The starting design is a 67-residue minibinder that lies against the strands of a peptidase S24/S26A/S26B/S26C domain-containing protein from Actinomycetes. All structures and binding effects described here come from computation, and none has been measured.

Target sequence: MGLARVTGVSMCPTLAPGDRLLVRYAAPVRPGDLVLARFPDGVLAVKRAAEPRLLPDGGEGWWLLSDDPHAGVDSRHRGPVAASAVAGVVLARVWPRPRWFGHRA

Starting binder sequence: SFELVMRPISKKEIGGTIITEMIWNNDNIEGVYYLFKAFYDLKTKRYSFKVDRIDEDEYERLRAAAQ

The binder's first strand pairs with the target's N-terminal segment, with backbone hydrogen bonds running from binder Phe2, Leu4 and Met6 to target Thr7, Arg5 and Leu3, respectively. Binder Trp24 rests against target Leu3, Arg20 and Trp95. On the binder's fifth strand, Tyr47, Phe49 and Val51 cover a largely nonpolar target surface that includes Leu91, Val94, Pro98 and Trp100. Each design below is made from, and compared with, the best one so far, called the parent.

With F2Y, predicted binding suffers. In the parent, Phe2 lies against target Thr7 and hydrogen-bonds to it through the backbone. Tyrosine adds only a hydroxyl, yet the variant cannot be placed on the target with confidence. A polar tip may be unwelcome here, though there is no dependable structure to check that against. Phe2 stays.

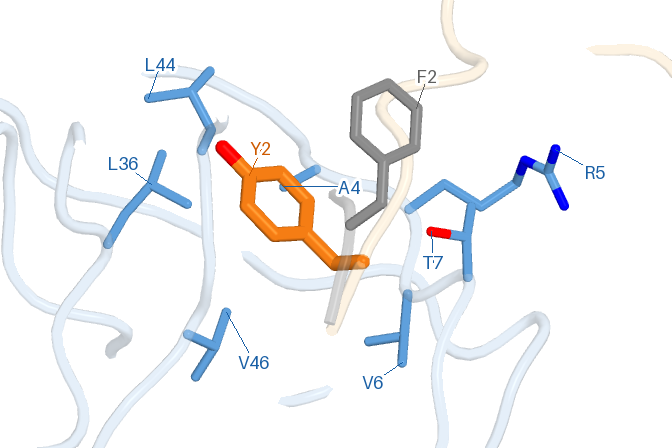
F2Y laid onto the parent's pose, with the old side chain in gray, the new one in orange and target residues, including Val6, Thr7 and Leu44, in blue. These views use one predicted model apiece and draw its polar contacts as dashes; some don't hold up in repeat predictions, and the text doesn't count them.

F36L against the parent is predicted to be stronger. Binder Phe36, on the fourth strand, touches target Leu3 and Val94, whereas leucine keeps only Val94. The contacts alone do not explain the gain, but a smaller hydrophobic side chain may let the two surfaces settle together more easily. F36L is carried forward.

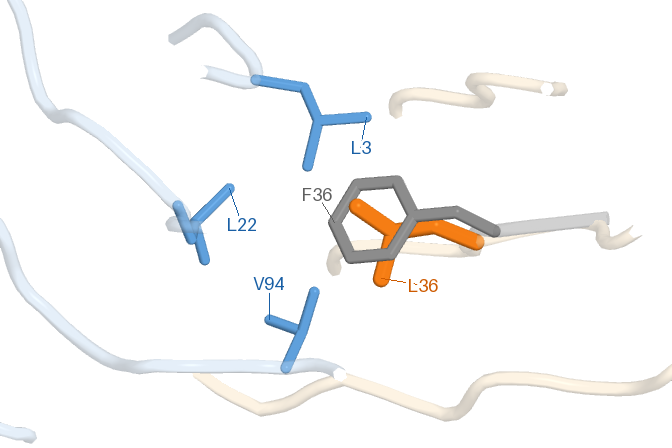
F36L beside target Leu3, Leu22 and Val94.

Under E3F, the computed affinity hardly moves. In this parent, Glu3 on the first strand meets target Val6, Ala45 and Val46 and makes a backbone hydrogen bond with Leu44. Phenylalanine extends the packing to target Arg5, Leu36 and Leu44 but lacks that bond. The gain and loss may cancel, and the parent keeps Glu3.

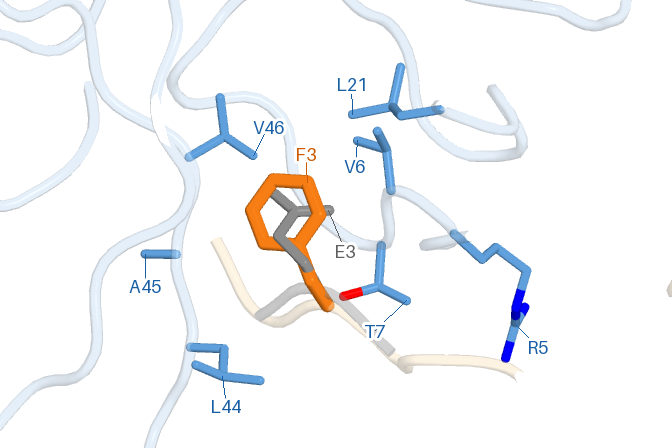
E3F among target Arg5, Val6, Leu44, Ala45 and Val46.

Per the model, binding after Y47R stays about level with the parent. Tyr47 touches target Met1, Arg24, Leu91, Trp100 and Arg104, and hydrogen-bonds to both arginines. The new arginine retains the packing against Trp100 and brings its positive charge near target Arg24, while binder Pro8 picks up target Met1. These contacts look poorer overall and leave the tie unexplained. The replacement is not kept.

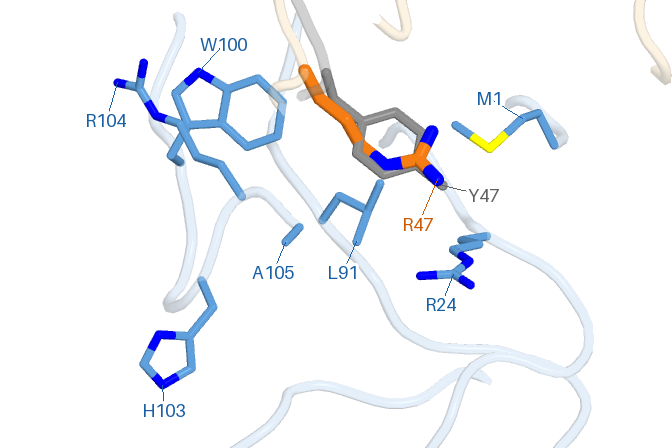
Y47R with target Met1, Arg24, Leu91, Trp100 and Arg104.

As for V51F, predicted binding suffers badly. Val51 sits on the fifth strand against target Val94, and with phenylalanine there the model finds no reliable complex. Valine is compact and well suited to a strand, so a likely reading is that the ring needs more room than this spot offers. Val51 stays.

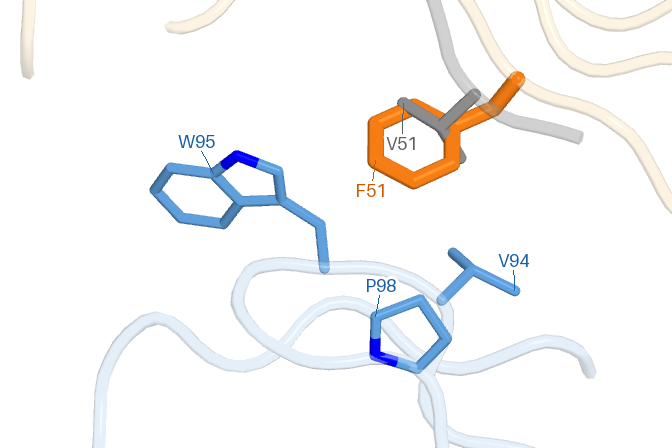
V51F near target Val94, Trp95 and Pro98.

Y47Q with F49Y, set against the parent, is computed to be weaker. Gln47 still hydrogen-bonds to target Arg24 and touches Leu91 and Trp100, but gives up Met1 and Arg104. Phe49 lies among target Ala92, Val94, Pro98 and Trp100, and tyrosine trades Ala92 and Pro98 for Leu22. Elsewhere, binder Pro8 and Thr20 reach target Met1, binder Tyr34 bonds to target Trp95, and binder Val51 leaves target Val94. Both replacements add polarity over a largely nonpolar surface, which may be the cost, but their effects cannot be separated. Neither is kept.

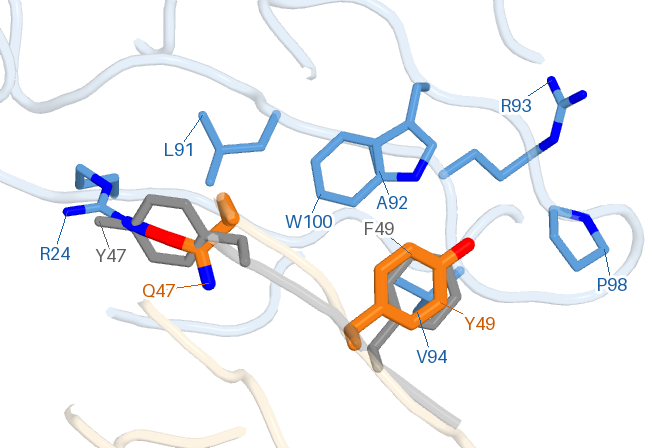
Y47Q and F49Y with target Arg24, Leu91, Ala92, Val94, Pro98 and Trp100.

Under F49M, the predicted affinity moves downward. Methionine holds target Val94, Pro98 and Trp100 but loses Ala92, and the backbone pairing of binder Tyr47 with target Arg104 also goes. New contacts from binder Phe2, Met22 and Tyr34 to target Leu21, Leu22 and Trp95, respectively, do not compensate. A flat, rigid, nonpolar ring probably fills this site better than a flexible chain, and Phe49 stays.

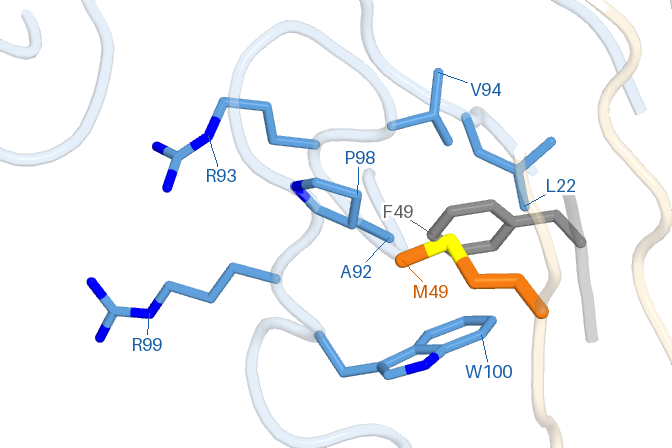
F49M against target Ala92, Val94, Pro98 and Trp100.

In the model, binding after W24Y falls far below the parent's. Trp24, on the third strand, spans target Leu3, Arg20 and Trp95, while the tyrosine variant has no trustworthy placement. Since tyrosine is still aromatic, the trouble may lie with its hydroxyl, which would be costly to bury without a partner. The replacement is dropped.

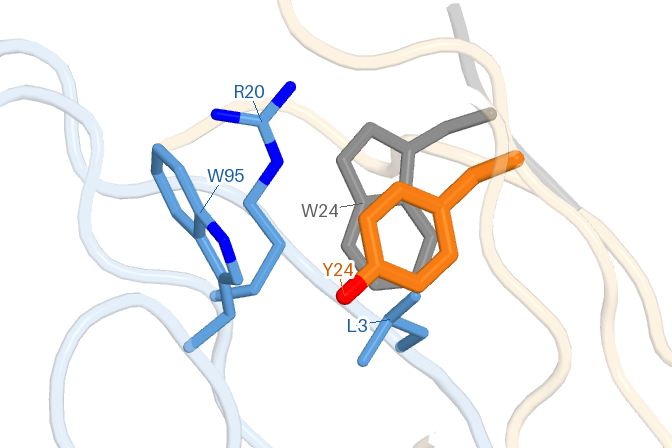
W24Y beside target Leu3, Arg20 and Trp95.

In the case of P8V, computed binding suffers. Pro8 sits in a binder loop and only grazes target Met1, and valine does the same, so the contacts offer no explanation. Proline's restricted backbone may help hold the loop that follows the pairing strand. Pro8 stays.

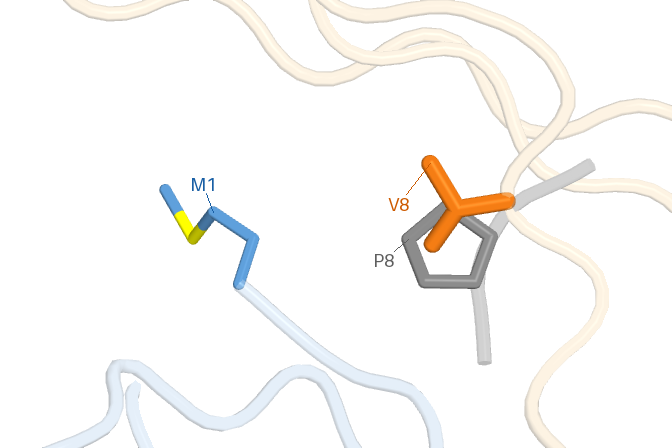
P8V near target Met1.

W24D versus the parent is predicted to be far weaker. Aspartate removes the broad ring that lies against target Leu3, Arg20 and Trp95, and no convincing bound arrangement emerges. An acid might seem a natural partner for target Arg20, but a short, charged side chain presumably cannot cover the leucine and tryptophan beside it. The parent is unchanged.

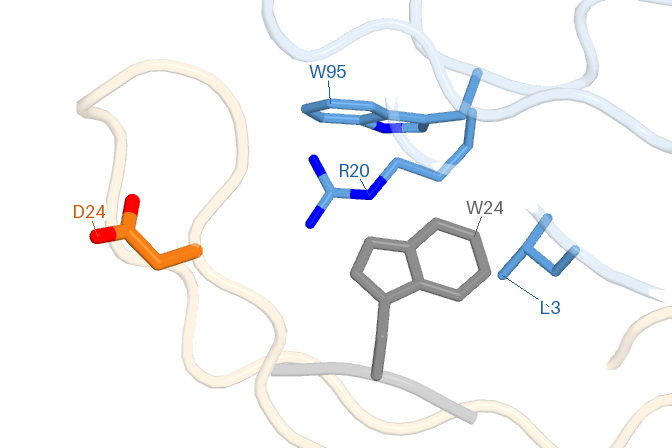
W24D laid onto the parent's pose, with target Leu3, Arg20 and Trp95.

Under W24F, the modelled affinity moves upward. Phenylalanine keeps the contacts with target Leu3, Arg20 and Trp95. In addition, binder Leu4 and Val5 now touch target Ala4 and Arg5, respectively, and the backbone of binder Asn25 bonds to target Arg20. A smaller, wholly nonpolar ring seems to cover the site while letting its neighbours approach. The contrast with tyrosine also points to the hydroxyl as that variant's problem. W24F is carried forward.

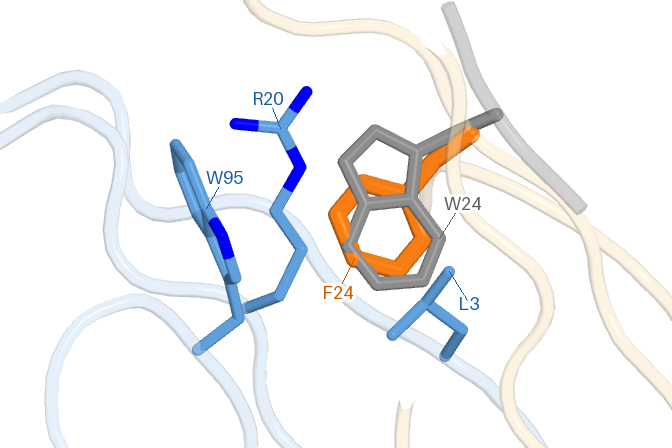
W24F beside target Leu3, Arg20 and Trp95.

Per the model, binding after M6A and A38V together rises above the parent's. Met6 touches target Leu3 in this parent, and alanine keeps that contact while adding a backbone hydrogen bond to it. On the fourth strand, Val38 meets target Met1 and Leu22 as alanine does, with more nonpolar surface to offer. Binder Phe2 gains target Leu15 and Leu21, and binder Val5 gains target Leu3, while binder Leu4 and Met22 lose target Ala4 and Leu3, respectively. Shifting bulk from one strand to another may improve the fit, though neither replacement can be credited alone. Both are carried forward.

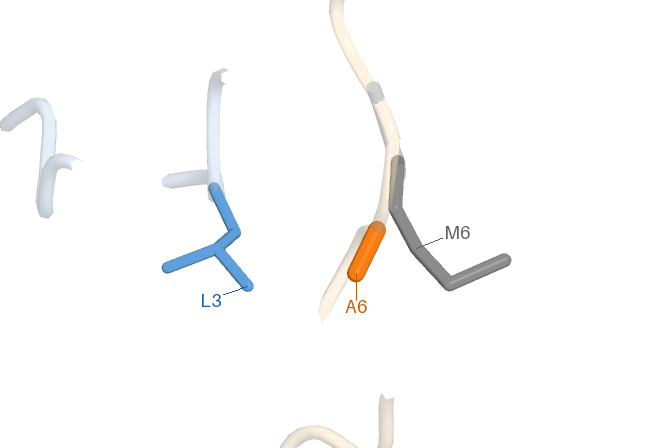
M6A next to target Leu3.

With Y47I, predicted binding suffers. Isoleucine preserves packing against target Arg24, Trp100 and Arg104, along with the backbone pairing to Arg104, but loses Met1, Leu91 and the hydrogen bond to Arg24. Binder Met22 and Val38 also lose target Met1. Lost contacts at position 47 cannot be the whole explanation, because arginine sheds more at no clear cost in an earlier parent. The wider loosening around target Met1 may matter. Tyr47 stays.

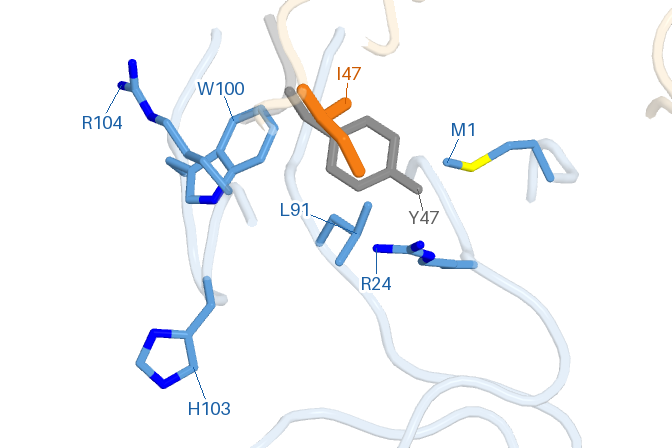
Y47I with target Met1, Arg24, Leu91, Trp100 and Arg104.

N25P and the parent are computed to be roughly equivalent. Asn25, at the end of the third strand, bonds to target Arg20 through its backbone, and proline preserves that bond, which may be why the swap is tolerated. Binder Asn26 and Asp27 lose their packing against target Trp95 and Arg5, respectively, with little apparent effect. The parent keeps Asn25.

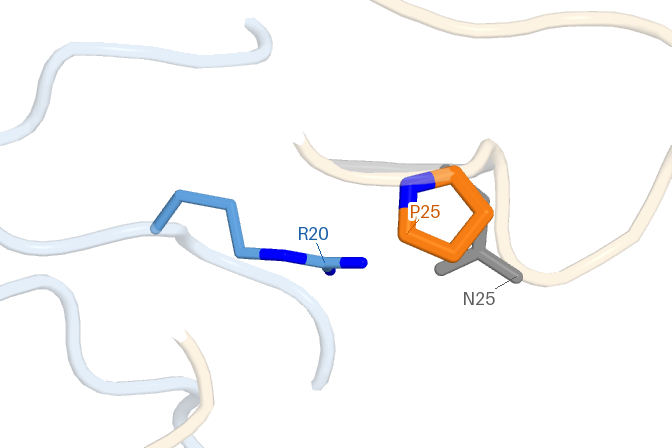
N25P next to target Arg20.

Under F24V with F49W, the predicted affinity drops steeply. In the parent, Phe24 covers target Leu3, Arg20 and Trp95, and Phe49 covers target Ala92, Val94, Pro98 and Trp100. The variant's position on the target is too uncertain to read contacts from. Valine may leave the first site underfilled, tryptophan may crowd the second, or both may happen. The phenylalanines stay.

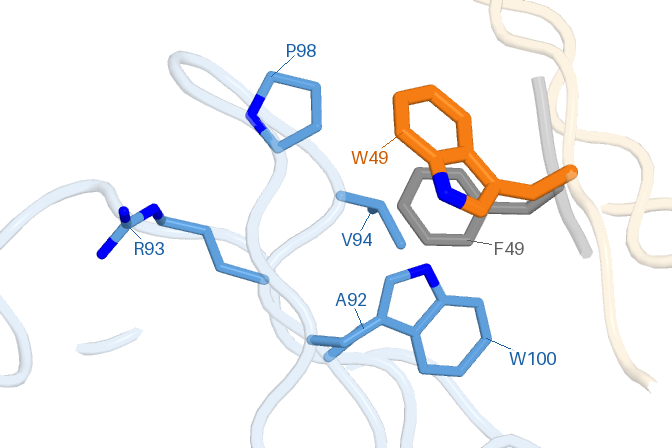
F49W laid onto the parent's pose, with target Ala92, Val94, Pro98 and Trp100.

By the model's estimate, binding after F2I moves upward. In this parent, Phe2 touches target Val6, Leu15, Leu21, Ala45 and Val46, and its backbone bonds to Thr7. Isoleucine keeps target Val6, Ala45 and Val46, exchanges the other packing for target Leu36 and Leu44, and pairs its backbone with Leu44. A branched, nonpolar residue that favors strands plausibly suits both the aliphatic surroundings and the pairing, which would also fit the poor result with tyrosine. F2I is carried forward.

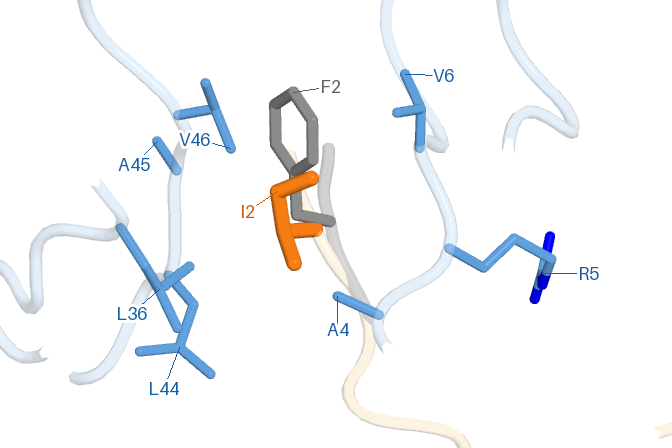
F2I among target Val6, Leu36, Leu44, Ala45 and Val46.

As for E3I with M22T, predicted binding suffers. Glu3 now pairs its backbone with target Arg5 and forms a salt bridge to it. Isoleucine gives up both for packing against target Ala4, Arg5, Ala45 and Val46. On the third strand, Met22 reaches target Met1, Gly2 and Leu3, whereas the shorter threonine reaches only Leu3. Binder Ala6 and Val38 also lose packing against target Leu3 and Met1, respectively. Either the lost bonds or the thinner packing could be responsible, and neither replacement is kept.

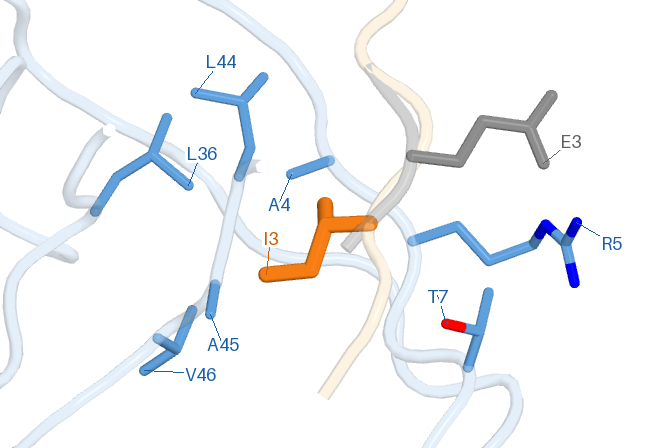
E3I with target Ala4, Arg5, Ala45 and Val46.

The best design overall carries F2I, M6A, W24F, F36L and A38V. It is predicted to bind far better than the start, and its interface is modelled with confidence.

Final binder sequence: SIELVARPISKKEIGGTIITEMIFNNDNIEGVYYLLKVFYDLKTKRYSFKVDRIDEDEYERLRAAAQ

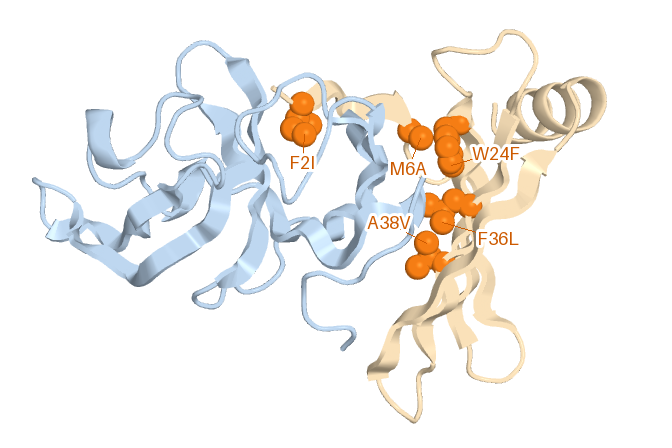
The whole final complex, with the target in pale blue, the binder in pale orange and the side chains that differ from the start as orange spheres.

The predictions favor a binder that pairs its first strand with target Leu3, Arg5, Thr7 and Leu44 and covers the adjoining surface with nonpolar side chains of well-matched size. Binder position 2 does best with branched, aliphatic isoleucine. Positions 24 and 49 favor plain phenyl rings, the first against target Leu3, Arg20 and Trp95 and the second against target Ala92, Val94, Pro98 and Trp100. Around target Val94, leucine at binder position 36 and valine at 51 both outperform phenylalanine, and alanine at 6 with valine at 38 is favored as a pair.

At the polar parts of the site, the best model has binder Glu3 and Asp27 in salt bridges with target Arg5, and Asp27 with target Arg20 as well, although no design isolates the value of those bridges. The predictions support keeping binder Pro8, and Glu3 together with Met22. At binder position 47 they favor tyrosine over isoleucine, with arginine about level with tyrosine. They argue against a hydroxyl-bearing ring at 2 or 24, an acid at 24, methionine in place of the ring at 49, and a bulky ring at 51.